# Designing a minibinder for a RES domain-containing protein

Our target is a RES domain-containing protein from Cytophagales.

Target sequence: MLMYRLVQAAFRHEPLSGEGAARYGGRWNPKGVSLLYTTESPALSLLEILVHLNLNRIPEYFLVTLEVPDSMRTYRSEDLPKGWQSVGNAHPLPSQTFLLEWLMRPDRLLVEVPSAILPIMSNYLINPRHPLFSDCRVVNSELLAIDERLYDAGRR

Starting binder: SSELDKEMRRVVKKAASEIREAEKEGGDSAEGTFRIVQAMGNIVAGMVKDVKAGNKKGLERYVEIIRENFADDEKILAILELMASMLLPAFAN

In silico complex, binder last:
């Protein structure tokens, strides 16, 4: 199965690292828990990054394409807890609590969830604790061309 | 055709209004940024539907309408043009 991820150019040599998610937490993982966030589409991968950025300071990214084993559980919007799409500082987030057992003891390599930003498309959450994680491989990595209108004085 | 064009314009104009409101109300906050990106996501959803339907002309028409409605917001325009360019390879042979 093909999946997409934007990786900052400074970290292009570690495209399968879940360390950013572990350090900062994410919608689906608390701080201290590694999780690899990927998307159904290259365009969705950009949307997912932009919500966490200063839109005046967009870093340089590589678009990484992954081939991932088909070991998946799917959740639709109606399967998810109330408040899973919320933006806020309350912790733990409902989405983090919902996946916690799988995060710690994965019975599947990955979980498919709707994007909070674009629910007609999916994010794929890949669990580094699962034995099949070592079978994930990068099949393409290319510099995302960024228009000069997106460059700012602080971009470097 | 005419009905599809009307829907594309409605989607883009609504998103443009939402982005302008979020920028006025503190677009640099986490909440404001999420609102801006979500509004852009609504446009992208329309473009993705055209890609899934094999409708390259529809995607190209979205880009034209985006340019009309975001001419005075170069950053948002550049982001939306980038997203459209990321969708175009789906039509390449």
């Amino acid at each position: 199965m093909l999946m997409y991820r934007l990786v900052q150019a400074a970290f292009r040599h570690e495209p399968l690292s879940g360390e950013g998610a572990a350090r900062y937490g994410g919608r689906w993982n608390p701080k201290g828990v590694s999780l690899l966030y990927t998307t159904e589409s290259p365009a969705l991968s950009l949307l997912e990054i932009l919500v966490h950025l200063n839109l005046n300071r967009i870093p340089e990214y590589f678009l990484v394409t992954l081939e991932v084993p088909d070991s998946m559980r799917t959740y639709r919007s109606e399967d998810l807890p109330k408040g899973w799409q919320s933006v806020g500082n309350a912790h733990p987030l409902p989405s983090q609590t919902f996946l916690l057992e799988w995060l710690m003891r994965p019975d599947r390599l990955l979980v498919e969830v709707p994007s909070a930003i674009l629910p007609i498309m999916s994010n794929y959450l890949i669990n580094p604790r699962h034995p099949l994680f070592s079978d994930c491989r990068v099949v393409n990595s290319e510099l995302l061309a960024i228009d000069e209108r997106l460059y700012d004085a602080g971009r470097r | 055709s005419s009905e599809l064009d009307k829907e594309m314009r409605r989607v883009v104009k609504k998103a443009a209004s939402e982005i302008r409101e979020a920028e006025k109300e503190g677009g640099d906050s986490a909440e404001g940024t999420f609102r801006i990106v979500q509004a852009m996501g609504n446009i992208v959803a329309g473009m993705v539907k055209d890609v899934k339907a094999g409708n390259k002309k529809g995607l190209e028409r979205y880009v034209e309408i985006i340019r009309e409605n975001f001419a005075d917001d170069e950053k948002i325009l550049a982001i939306l043009e980038l997203m459209a360019s990321m969708l175009l390879p789906a039509f390449a042979n």

Every structure and outcome here is computed, and none comes from a binding experiment.

## 1. A92→S

We begin with binder A92, a loop residue with no lasting target contact. Relative to the reference, our best design so far, serine leaves the predicted association about the same. It finds no partner either, so we keep the starting design.

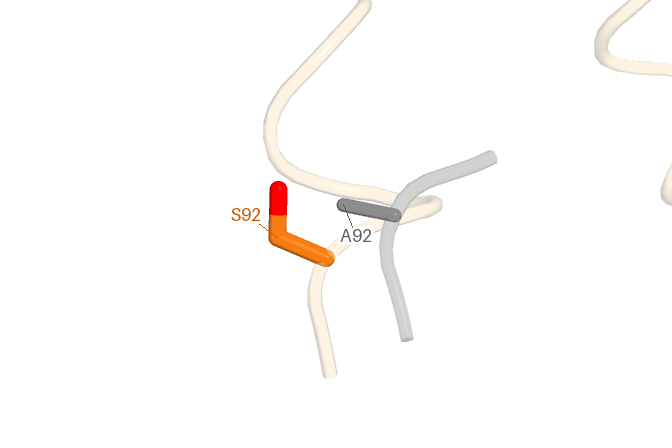
A92→S has no target residue near enough to draw; close-ups show old side chains in gray, new ones in orange and target residues in blue. Each close-up shows one of several predicted models, with close polar atoms joined by dashes; the text goes by what most predictions agree on, which may be fewer bonds.

## 2. F34→A + V37→I + L82→F

On binder helix 2, F34 rests against target V87, and V37 against L47, L50, V51 and I117. On helix 4, L82 meets target L46 and L144.

For predicted binding, the combination is very harmful. A34 loses target V87, I37 adds L55, and F82 adds A145 and I146. Losing the ring at 34 or crowding the other sites could be responsible.

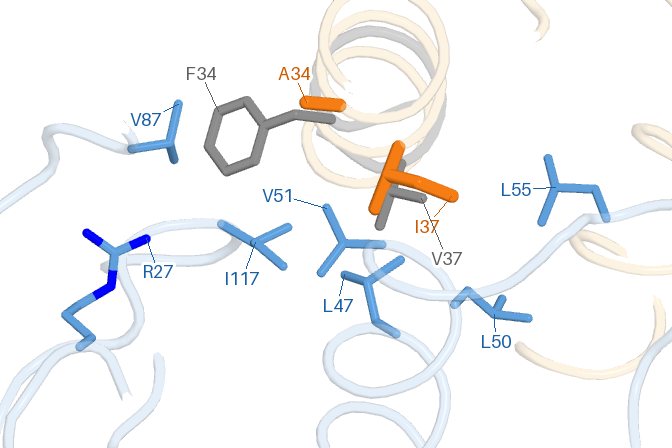
V37→I and F34→A, with target L47, L50, V51, L55, V87 and I117.

## 3. I36→L + V37→T + K52→S

Binder I36 grazes target L55, V37 occupies its hydrophobic patch, and K52 forms a salt bridge with target E40.

Predicted binding holds steady, and the reference stays. T37, shaped like valine, keeps target L47, V51 and I117 but loses L50. The salt bridge disappears, suggesting it is dispensable.

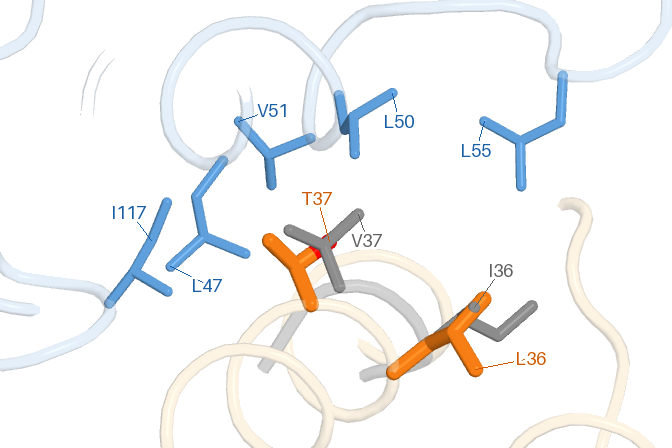
V37→T and I36→L, with target L47, L50, V51, L55 and I117.

## 4. Q38→R + I79→V + E81→D

Consider these together. Binder Q38 brushes target A116 and I117, I79 lies against I58 and L150, and E81 pairs with R149 near the like-charged D147.

Predicted affinity drops sharply. D81 keeps the salt bridge and R38 makes only glancing contacts. The shorter V79 loses target I58, which may contribute.

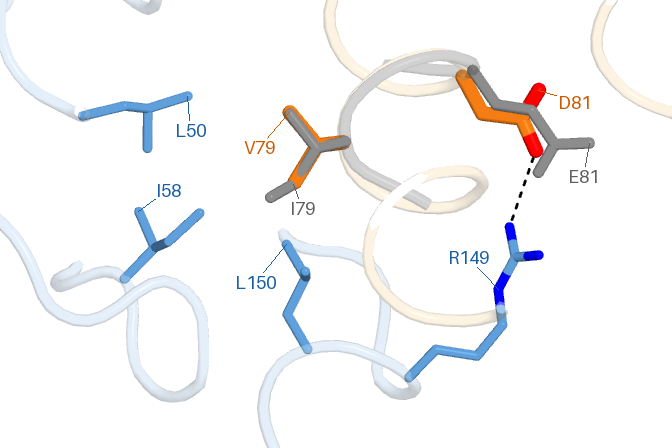
I79→V and E81→D, with target L50, I58, R149 and L150.

## 5. V48→R + L77→M + L82→M

Binder V48 sits against target M121, L77 skims R149, and L82 covers L46 and L144.

The modelled association is essentially unaltered, so nothing carries forward. R48 keeps target M121 and gains a salt bridge to E40, while M82 also reaches I146 and L150. Notice that extra contacts need not bring a gain.

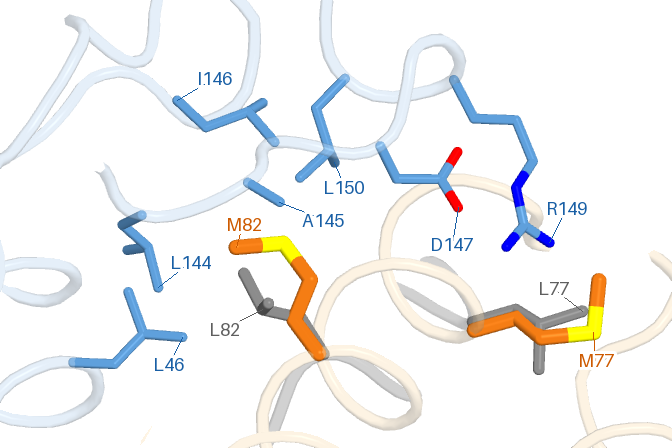
L82→M and L77→M, with target L46, L144, I146, R149 and L150.

## 6. F34→V + E74→T + M83→K

Binder F34 touches target V87, E74 leans on R149, and M83 contacts L46 and L47.

For binding, these substitutions are predicted to be strongly detrimental. The binder adopts a different pose, with V34 now beside target L144 and A145. Putting a charged lysine against two leucines is one plausible cause.

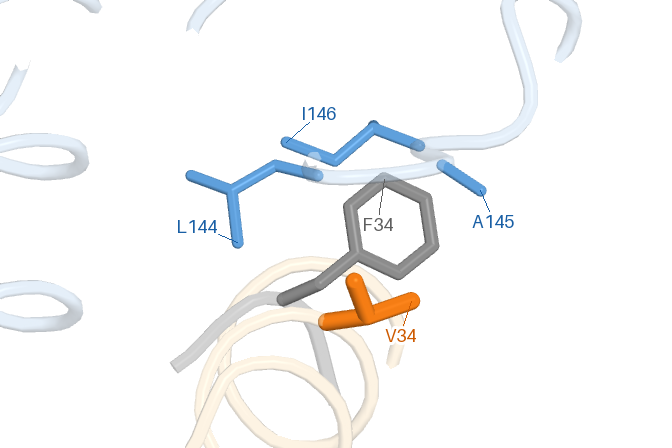
F34→V, with the old binder overlaid on the new pose beside target L144, A145 and I146.

## 7. A30→Y + Q38→Y + G41→Q

All are on helix 2. Binder A30 has no stable partner, Q38 grazes target A116 and I117, and G41 lies just within reach of L47 and L118.

Predicted binding deteriorates greatly. Q41 presses against target L47, I117 and L118, while binder V37 and V44 lose L47, and F34 loses V87. The new side chain may be propping the helix away.

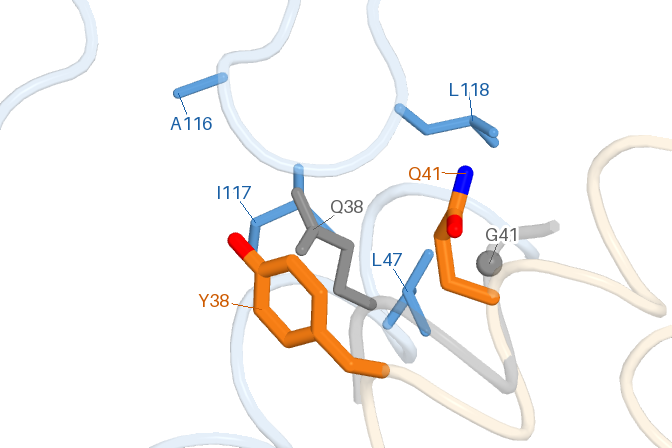
G41→Q and Q38→Y, with target L47, A116, I117 and L118.

## 8. G41→M

Now take a single substitution at that glycine, facing target L47 and L118.

Computed affinity falls steeply, and the binder has no reliable placement. Methionine would ordinarily suit leucine neighbours, so we infer that the problem is space.

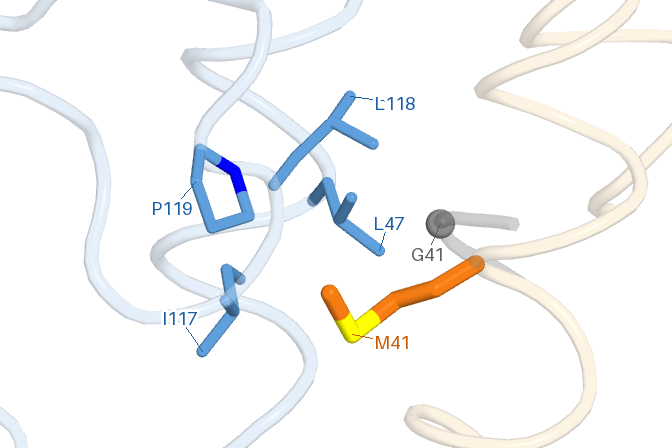
G41→M, with target L47, I117, L118 and P119.

## 9. G41→N + L77→Q + M86→V

Alongside G41, we change binder L77, which skims target R149, and M86, which nestles among P42, A43, L46 and L144.

The predicted association is much weaker than the reference's. The pose is too uncertain to read contacts from. Crowding at 41 could again suffice, though the other substitutions may contribute.

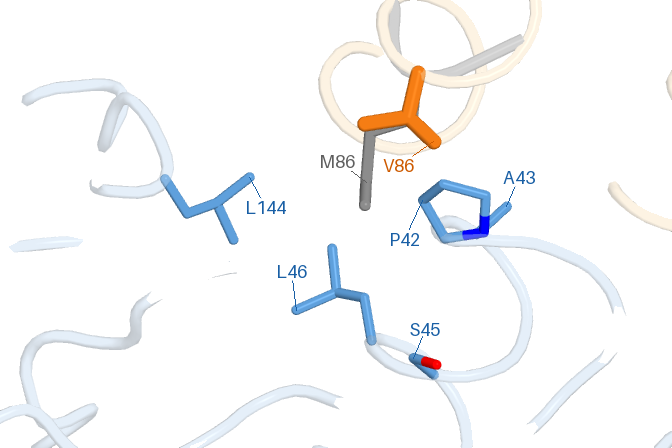
M86→V, with target P42, A43, L46 and L144.

## 10. G41→Y + V48→P + A78→L

Binder G41 faces target L47 and L118, V48 touches M121, and A78 tucks against D147, R149 and L150.

The expected effect on binding is severely unfavorable. The pose shifts: Y41 meets target L118, P48 loses M121, and L78 lies against L50 and L150. Bulk at two small positions, plus a helix-disrupting proline, offers several possible causes.

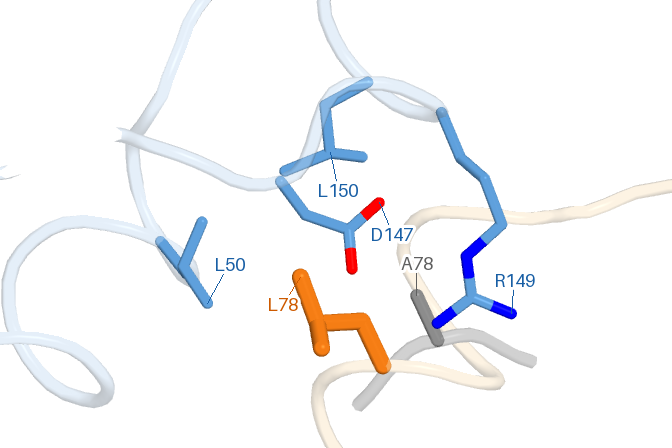
A78→L, with the old binder overlaid on the new pose beside target L50, D147, R149 and L150.

## 11. I79→F + M83→V + L87→M

Along helix 4, binder I79 contacts target I58 and L150, M83 contacts L46 and L47, and L87 contacts A43.

Modelled binding declines. F79 adds target L50 and L55, M87 keeps A43, and V83 loses L47. Valine may be too short here, or the ring too bulky.

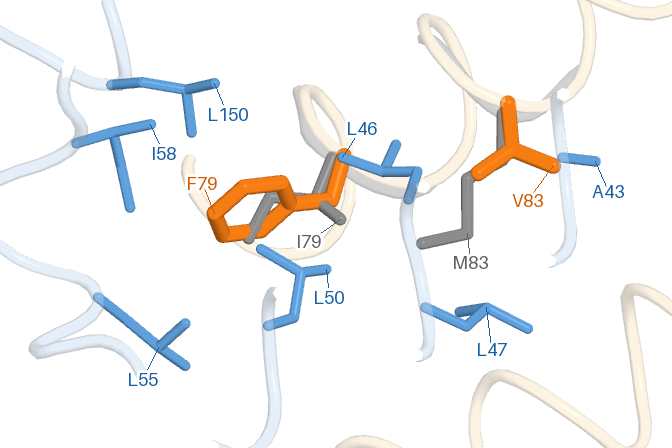
I79→F and M83→V, with target L46, L47, L50, L55, I58 and L150.

## 12. M40→W

Consider binder M40, which only brushes target L47 and L50.

Tryptophan lowers the predicted affinity. It settles against target L50, and binder A45 gains L118, but M86 loses A43. Perhaps the large ring disturbs how the helices sit.

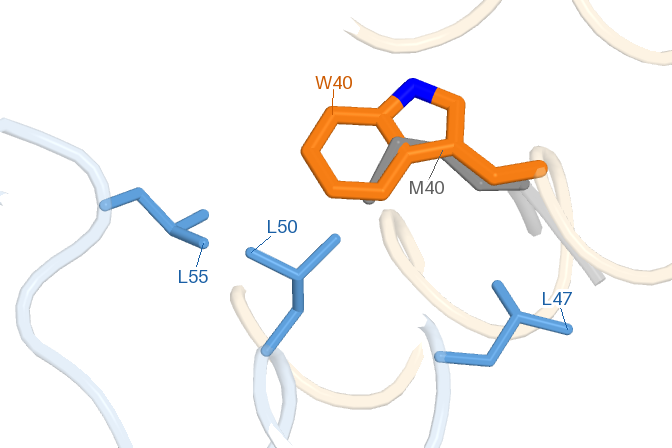
M40→W, with target L47, L50 and L55.

## 13. T33→R + K57→E + K75→L

Binder T33 touches target V51, and K57, on helix 3, has no lasting partner. K75 lies along target L55 and N56, hydrogen-bonding to the latter.

This set strengthens the predicted association and becomes the reference. R33 hydrogen-bonds to the backbone of target V51, L75 contacts L55 and A153, and E57 stays unengaged. The backbone bond or a better hydrophobic match at 75 might help, but we cannot separate them.

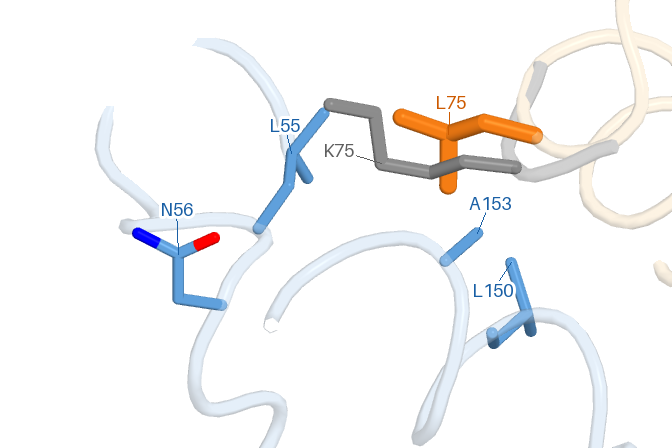
K75→L, with target L55, N56, L150 and A153.

## 14. V37→I + D50→A + E74→S

Binder V37 sits among target L47, L50, V51 and I117. D50 makes no persistent contact, and E74 rests on target R149.

For predicted binding, the set is harmful. I37 again adds target L55, but binder R33 loses its backbone bond and S74 hardly reaches R149. Either loss could matter.

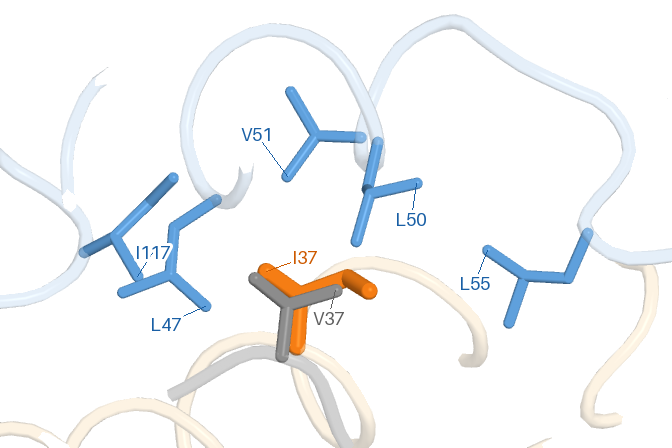
V37→I, with target L47, L50, V51, L55 and I117.

## 15. V37→M + E74→T + L82→F

We revisit binder V37 in its hydrophobic patch, E74 beside target R149, and L82 on L46 and L144.

Computed binding deteriorates badly. M37 loses target I117, T74 loses R149, and F82 spreads onto A145 and I146. Both rounds with F82 fare poorly, whereas M82 is tolerated, hinting that a rigid ring fits badly.

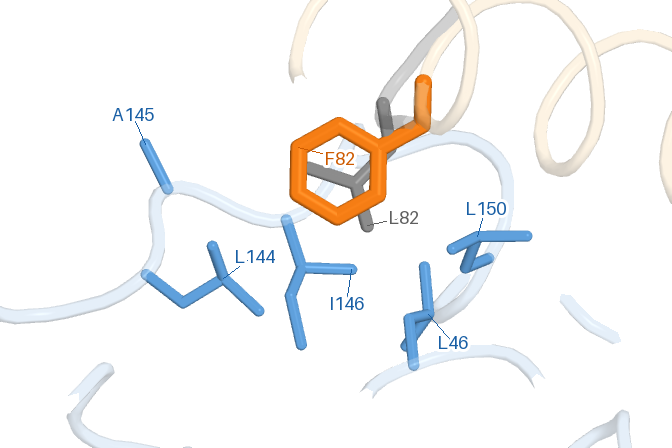
L82→F, with target L46, L144, A145, I146 and L150.

## 16. V48→E

Now consider binder V48 alone, resting against target M121.

Glutamate raises the predicted affinity, giving us a new reference. E48 keeps target M121 and adds a hydrogen bond to S41, the likely source of the gain. Arginine was tolerated here too, so this site seems to accept long side chains with polar tips.

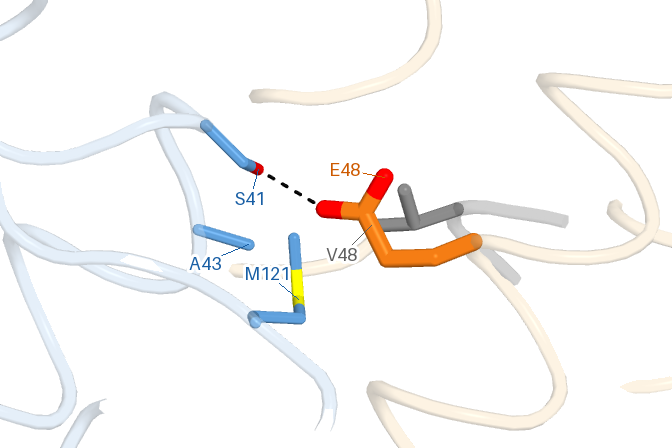
V48→E, with target S41, A43 and M121.

## 17. D5→E + L75→V + M83→L

Binder D5, on helix 1, has no stable target contact. In the current reference, L75 touches target L55 and N56, and M83 touches L46 and L47.

The modelled association strengthens, and we carry all three forward. V75 meets target A153, L83 adds A43, and E5 remains unengaged. Binder I79 trades target I58 for L50, while R33 loses its bond to V51. Helix 4 may sit more snugly, though no substitution is isolated.

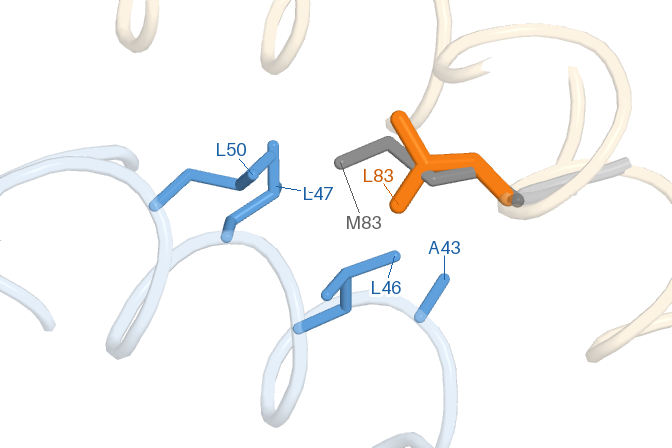
M83→L, with target A43, L46, L47 and L50.

## 18. Q38→E + I79→L + M86→D

Binder Q38 now rests on target I117, I79 on L50 and L150, and M86 on P42, L46, L63 and L144.

The predicted effect on binding is unfavorable. L79 adds target I58, but E38 loosens from I117, D86 merely grazes A145, and binder E48 loses its bond to S41. A short, charged aspartate is probably a poor substitute in methionine's hydrophobic pocket.

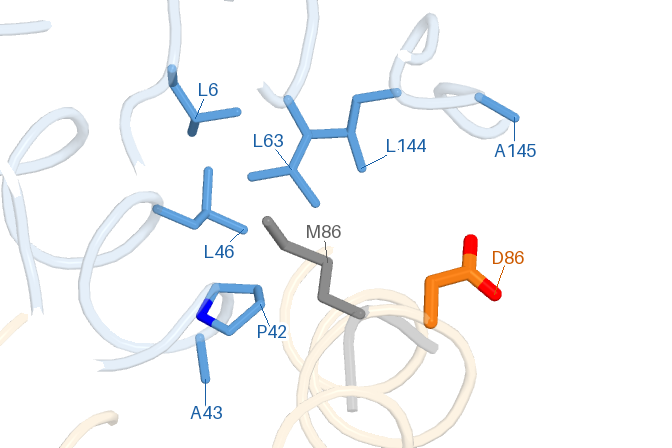
M86→D, with target P42, L46, L63, L144 and A145.

## What this target wants

Our best design comes from round 17 and carries D5→E + T33→R + V48→E + K57→E + K75→V + M83→L. It is predicted to bind far better than the start, with a confidently modelled interface.

Final binder: SSELEKEMRRVVKKAASEIREAEKEGGDSAEGRFRIVQAMGNIVAGMEKDVKAGNKEGLERYVEIIRENFADDEVILAILELLASMLLPAFAN

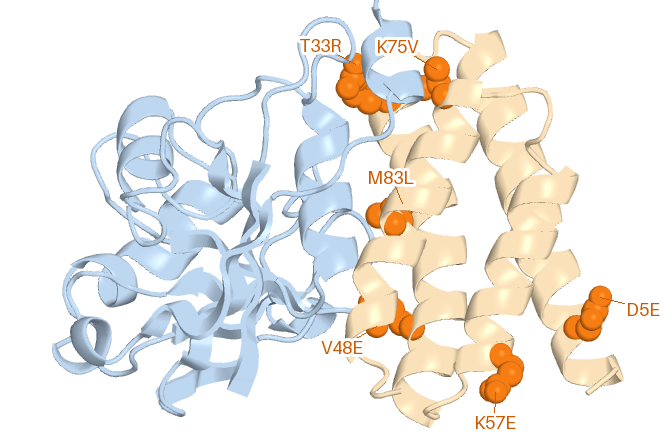
The final complex, with the target pale blue, the binder pale orange and side chains differing from the start as orange spheres.

The predictions favor a hydrophobic face built from binder helices 2 and 4. On helix 2, that means aromatic F34 against target V87, A116 and I117, a valine-sized residue at 37, V44 against target L47, and glycine at 41. On helix 4, they favor small residues at 75 and 78, with aliphatic I79, L82, L83, M86 and L87 covering the surface around target A43, L46, L50, L144 and L150.

Around this core, they favor long polar side chains. Binder E48 bonds to target S41, R33 now bonds to the backbone of L53, and E74 and E81 meet R149.

The clearest things to avoid are added bulk at 41 and tryptophan at 40. Evidence from combined substitutions also argues against rings at 79 or 82, charges at 83 or 86, and shortening 34 or 74. Throughout, fit appears to matter more than simply touching more of the target.